# An antibody Fv against an expansin-like EG45 domain-containing protein

The starting design is an antibody Fv that sits on a largely loop-built surface of a bacterial expansin-like EG45 domain-containing protein.

Target: MVAAINQADYATAAWCGACVDVTGPNGTVKVRIVDRCPGCVKGDLDLSRQAFEKIATLSAGRVPITWRESSCDVSGPLAYHFKDGANAFWTAIQIRNHRYPIAKVEAQVNGAYANIARVDYNYFIQTSGLGPGPYALRVTDTRGHVIEDTGIALGDNVTRTGAAQFPSCP

Starting design: VH: EVKLVESGGGLVKPGGSLKLSCAASGFTFSGSVMSWVRQTADKRLEWVASINSGSYSFYSGSVKGRFTISRDIARNILYLQMSSLRSEDTAMYYCARSQNPDVLFAYWGQGTLVTVSA VL: DVVVTQTPLSLPVSLGDQASISCRSSQSLLESNGNSILEWYLQKPGQSPKLLIYKVSNRFSGVPDRFSGSGSGTDFTLKISRVEAEDLGVYYCFQLVTSLLTFGGGTKLEIK

Numbering runs sequentially along each chain. Binder residues are labelled heavy or light, and the rest belong to the target. Every structure and outcome here is a computed prediction, not a lab result.

Target F89 is ringed by heavy V33, S50, F58 and L104 and light L96 and L101, while heavy P101 rests against neighbouring W90. CDR-H2 follows the target loop from S128 to P132. The light chain covers the other side, with CDR-L1 at D84 and D156 and CDR-L3 reaching N87, A88, P132 and L154.

Each variant is built from, and compared with, the reference: the best design up to that point, initially the starting design.

## The heavy-chain face

Heavy V33D changes a CDR-H1 valine that lies against F89. If this mutation is made, the Fv is predicted to bind the target less well. The aspartate hydrogen-bonds to S128 but gives up F89, and a new polar bond probably cannot repay the cost of putting a charge beside an aromatic ring.

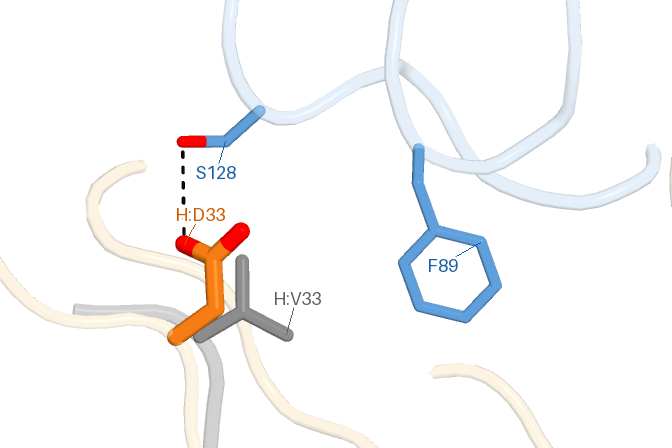
Heavy V33D near target F89 and S128, with the old side chain in gray, the new one in orange and target residues in blue. The close-ups each come from a single predicted structure, whose polar contacts are dashed; only those that persist from model to model count as bonds in the text.

Heavy F58T + light S32N alters both chains. Heavy F58 spans F89, L130, G131 and P132, and light S32 touches D84 and hydrogen-bonds to D156. Predicted binding with this pair worsens. The complex is too uncertain to read contacts from. Removing a broad ring is a plausible cause, but its effect cannot be separated from that of the light-chain mutation.

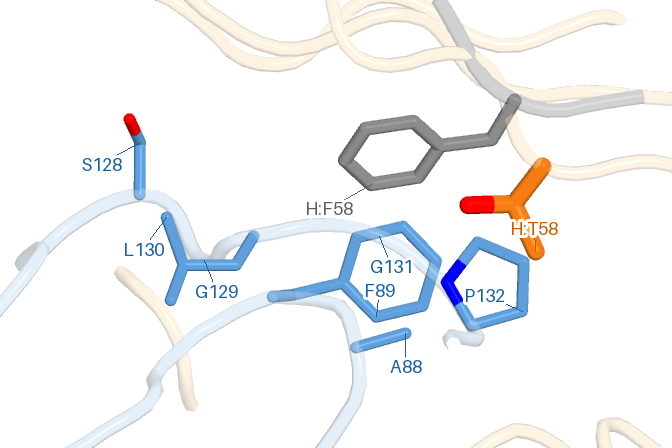
Heavy F58T, shown with target A88, F89 and the loop from S128 to P132.

Heavy N52D + S53N replaces residues that both hydrogen-bond to S128, with heavy N52 also bonding to the backbone of S128 and G129. Following these mutations, the target is expected to be bound more weakly than by the reference. No reliable arrangement emerges. Aspartate lacks asparagine's donor group and asparagine is bulkier than serine, so either could upset this polar network.

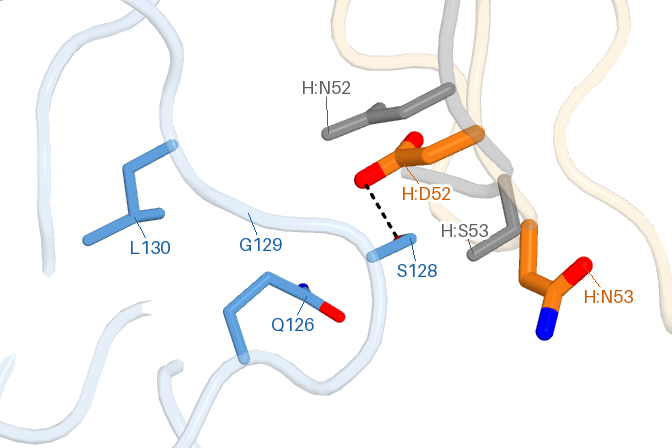
Heavy N52D + S53N beside target Q126, S128, G129 and L130.

Heavy Y56P replaces the tyrosine lying across V109 and L130. Swapping in proline leaves the Fv a weaker predicted binder. Its placement on the target becomes uncertain. Proline cannot cover these hydrophobic side chains as an aromatic ring does, and it may also distort CDR-H2.

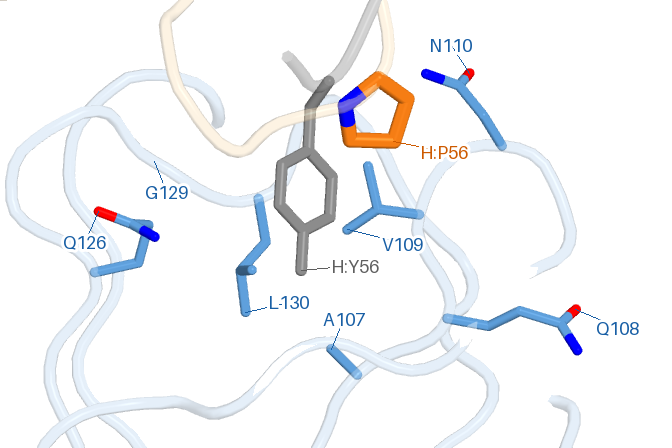
Heavy Y56P with surrounding target residues, including A107, V109 and L130.

The heavy S55E variant changes a serine that only grazes V109 and N110. In the prediction, it is neither stronger nor weaker than the reference. The glutamate's backbone hydrogen-bonds to N110, but the position seems too peripheral for that to matter. The starting design remains the reference.

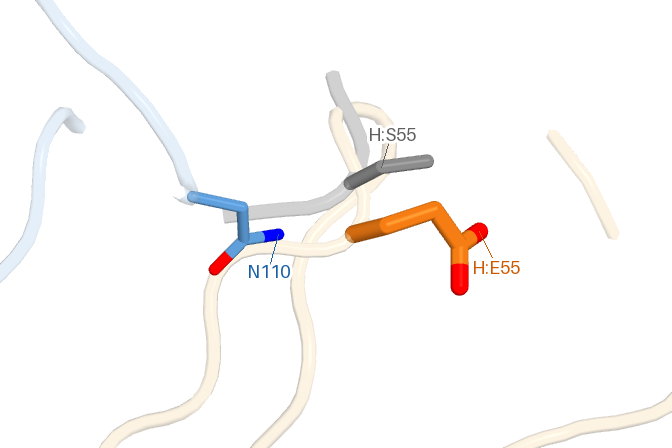
Heavy S55E next to target N110.

## CDR-L3 and the S128 contact

Light T98L changes a threonine that touches L154 and shares a backbone-to-backbone hydrogen bond with A88. With this mutation made, the Fv is predicted to bind better, and the variant becomes the reference. Leucine keeps the backbone bond and extends across L154, G155 and D156, so the gain likely comes from a longer nonpolar side chain covering more of that loop. Elsewhere, light N35 gains a hydrogen bond to D84 and heavy F58 loses touch with P132.

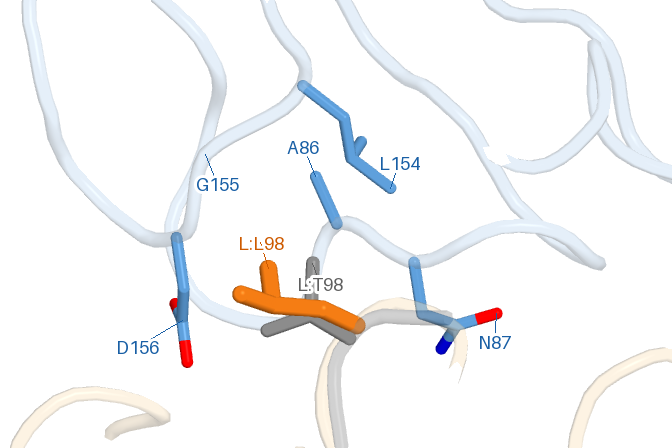
Light T98L among target A86, N87, L154, G155 and D156.

Heavy N52D + G54F changes the asparagine that touches S128 and bonds to the S128 and G129 backbone, along with a glycine that just brushes S128. Computed binding with this pair worsens. The phenylalanine reaches Q126, while the aspartate stays against S128 without the backbone bonds. Those lost bonds are a reasonable suspect, since both variants containing heavy N52D fare poorly, but neither tests it alone.

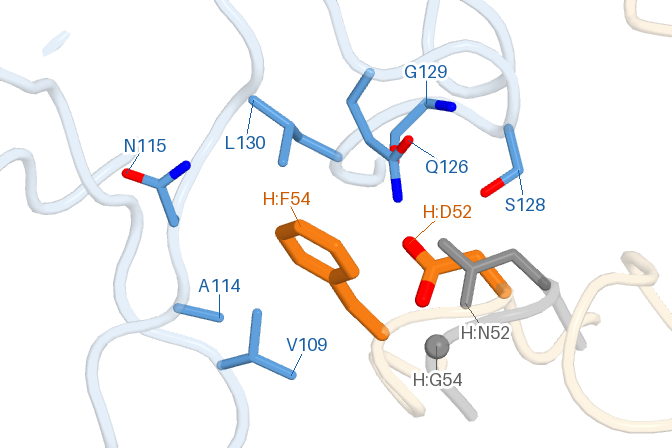
Heavy N52D + G54F with nearby target residues, including Q126, S128 and G129.

Light L101F changes one of the leucines around F89. Following this mutation, the target is predicted to be bound less well than by the reference. The new ring still meets F89, but light L96 loses N87 and light N35 loses its bond to D84, while small contacts appear elsewhere. The contacts give no clear explanation, though phenylalanine may fit this shared space less comfortably than leucine.

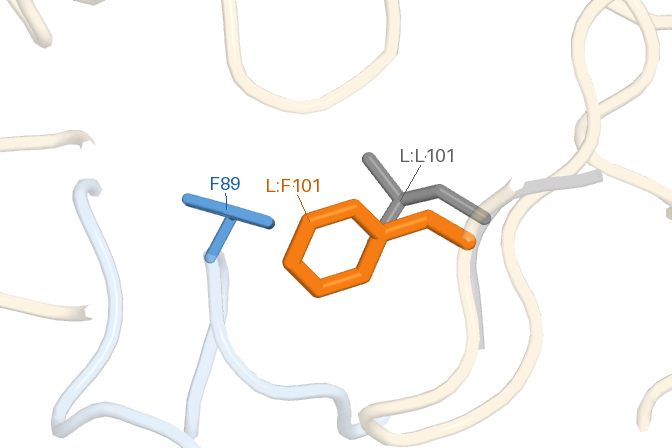
Light L101F beside target F89.

Heavy S53T + light S99D replaces a serine hydrogen-bonded to S128 and another that rests on P132. Swapping in the pair yields a stronger predicted binder, which becomes the reference and retains light T98L. The threonine keeps the hydrogen bond, adds one through its backbone and nestles against S128, while the aspartate stays on P132. Heavy F58 regains P132, and the light N35 bond to D84 disappears. Threonine's extra methyl group may make for a snugger fit, but neither mutation can be credited alone.

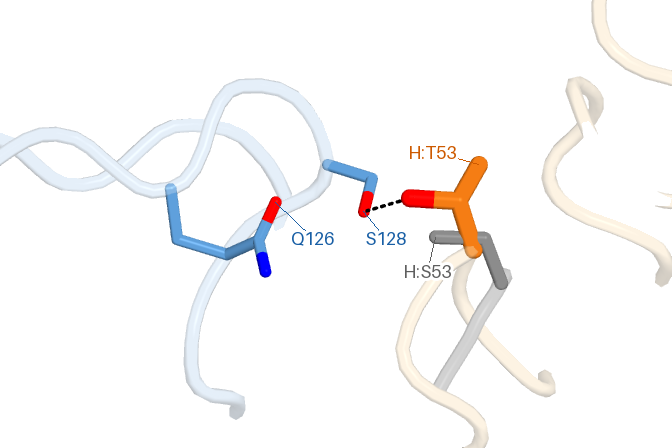
Heavy S53T with target Q126 and S128.

The light D99E variant lengthens the acidic side chain on P132. Its predicted binding is about level with the reference, so aspartate stays. Glutamate touches the same proline, and light L96 picks up N87 again. Exact side-chain length appears to matter little here.

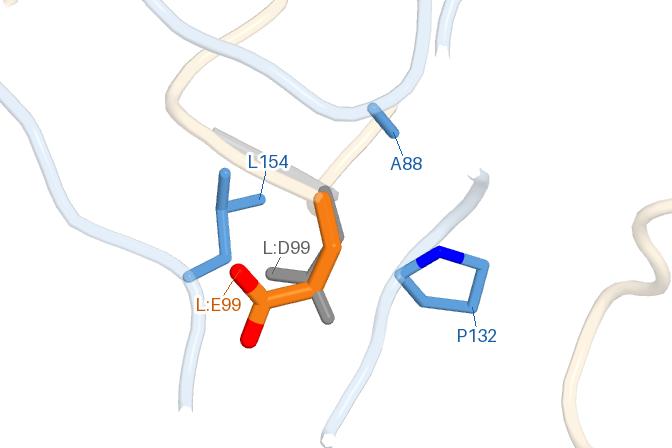
Light D99E near target A88, P132 and L154.

## The aromatic positions of CDR-H2

Heavy Y56F removes the hydroxyl from the ring that covers V109 and L130. If it is made, the Fv is expected to bind about equally well, and the reference is unchanged. Phenylalanine keeps both contacts and also reaches A114, suggesting that the ring does most of the work.

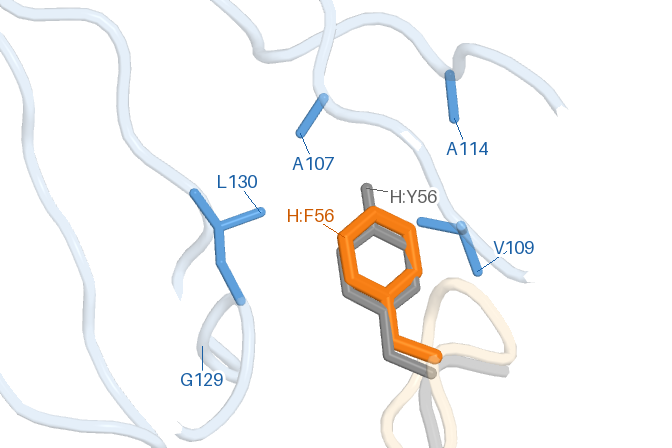
Heavy Y56F with target A107, V109, A114, G129 and L130.

Heavy Y56R puts arginine in place of the same tyrosine over V109 and L130. Predicted binding with this mutation worsens sharply. The Fv has no dependable placement on the target. A flexible, charged side chain is probably a poor match for this hydrophobic patch, and the proline, phenylalanine and arginine results together point to a need for a flat, nonpolar surface.

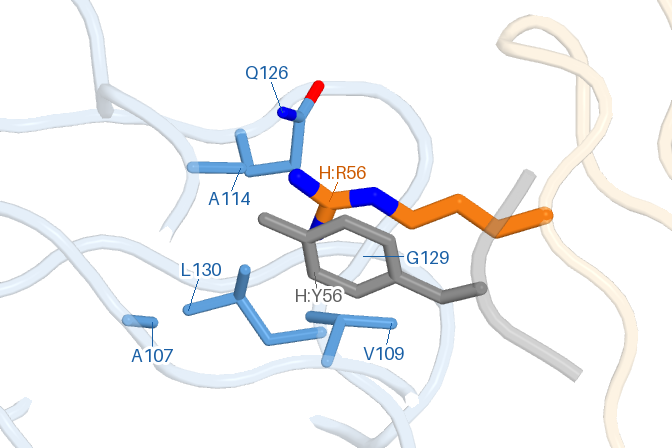
Heavy Y56R with neighbouring target residues, including V109, A114 and L130.

Heavy F58W enlarges the ring that touches F89, L130, G131 and P132. Following this mutation, the target is predicted to be bound better, and the variant takes over as the reference. Tryptophan trades L130 for A88 and keeps the rest. Heavy Y56 also now touches A107 and hydrogen-bonds to its backbone. The broader ring likely bridges the F89 and P132 loops more fully.

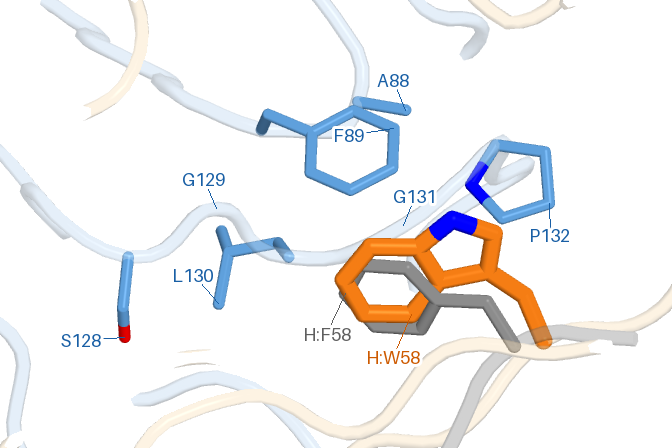
Heavy F58W with target A88, F89 and the loop from S128 to P132.

## Around F89 and the CDR-H2 edge

Heavy S55G + light L101E changes the serine skimming V109 and N110 and a leucine against F89. Swapping in both leaves a weaker binder in the prediction. Glycine only brushes N110, glutamate remains against F89, and heavy Y56 loses its contacts with A107. A charge in the nonpolar surroundings of F89 is the likelier problem, although glycine could also loosen CDR-H2.

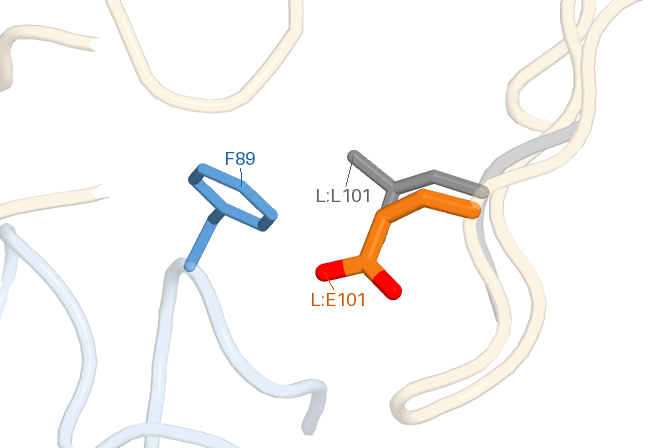
Light L101E beside target F89.

The heavy L104I variant changes the branching of the CDR-H3 leucine that meets F89. It is computed to be neither the stronger nor the weaker binder, so leucine stays. Isoleucine keeps the contact, presumably because it offers similar size and hydrophobicity.

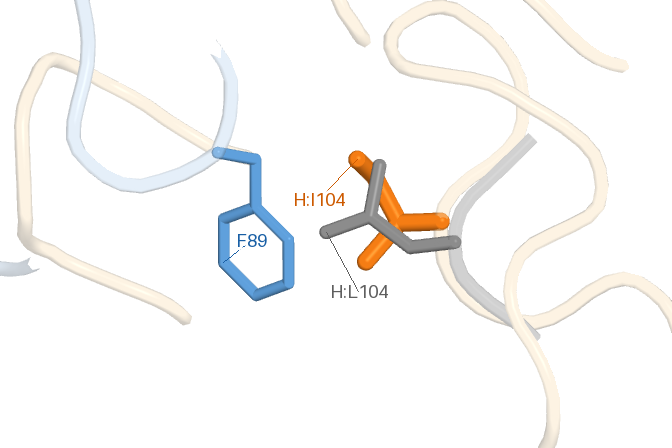
Heavy L104I beside target F89.

Heavy V33L lengthens the valine, which in the reference touches both F89 and S128. If this mutation is made, predicted binding is about the same, and valine stays. Leucine keeps both contacts, while heavy Y56 lets go of A107 and heavy W58 of A88. Set beside the aspartate result, this suggests that nonpolar character matters more here than exact size.

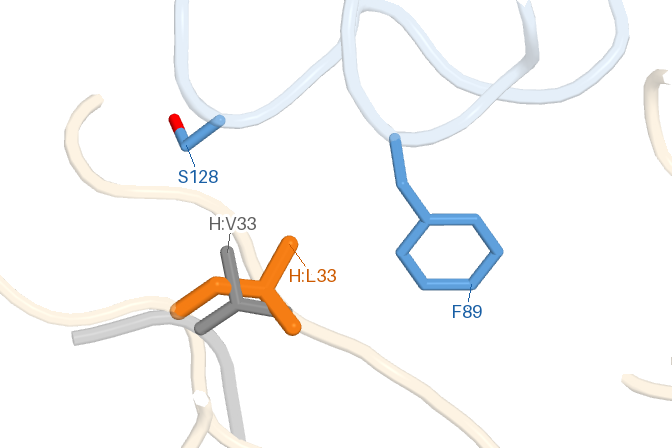
Heavy V33L with target F89 and S128.

## What the target wants

The best design overall carries heavy S53T + F58W and light T98L + S99D. It is predicted to bind far better than the starting design, with a confidently modelled interface.

Final design: VH: EVKLVESGGGLVKPGGSLKLSCAASGFTFSGSVMSWVRQTADKRLEWVASINTGSYSWYSGSVKGRFTISRDIARNILYLQMSSLRSEDTAMYYCARSQNPDVLFAYWGQGTLVTVSA VL: DVVVTQTPLSLPVSLGDQASISCRSSQSLLESNGNSILEWYLQKPGQSPKLLIYKVSNRFSGVPDRFSGSGSGTDFTLKISRVEAEDLGVYYCFQLVLDLLTFGGGTKLEIK

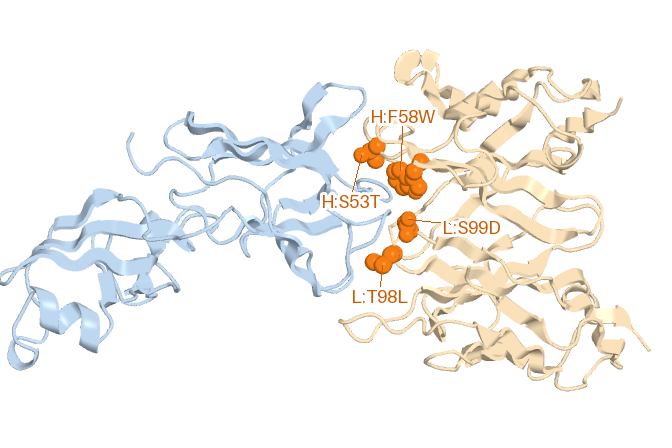
The whole final complex, with the target in pale blue, the binder in pale orange and side chains that differ from the start as orange spheres.

The predictions favor a nonpolar enclosure for F89. Valine or leucine serves at heavy 33, leucine or isoleucine at heavy 104, and leucine is the best of the residues tried at light 101. Nearby, they favor tryptophan at heavy 58 to span F89 and P132, tyrosine or phenylalanine at heavy 56 over V109 and L130, and leucine at light 98 along L154 to D156.

At S128 and G129, the favored design has neutral hydrogen-bonding side chains: asparagine at heavy 52 and threonine at heavy 53, the latter tested only together with light S99D. It also keeps light S32 bonded to D156. Acidic residues are tolerated at heavy 55 and light 99.

The predictions argue against acidic side chains next to F89, phenylalanine at light 101, proline or arginine at heavy 56 and, less certainly, aspartate at heavy 52. On this surface, they reward well-fitted nonpolar coverage more consistently than an added hydrogen bond.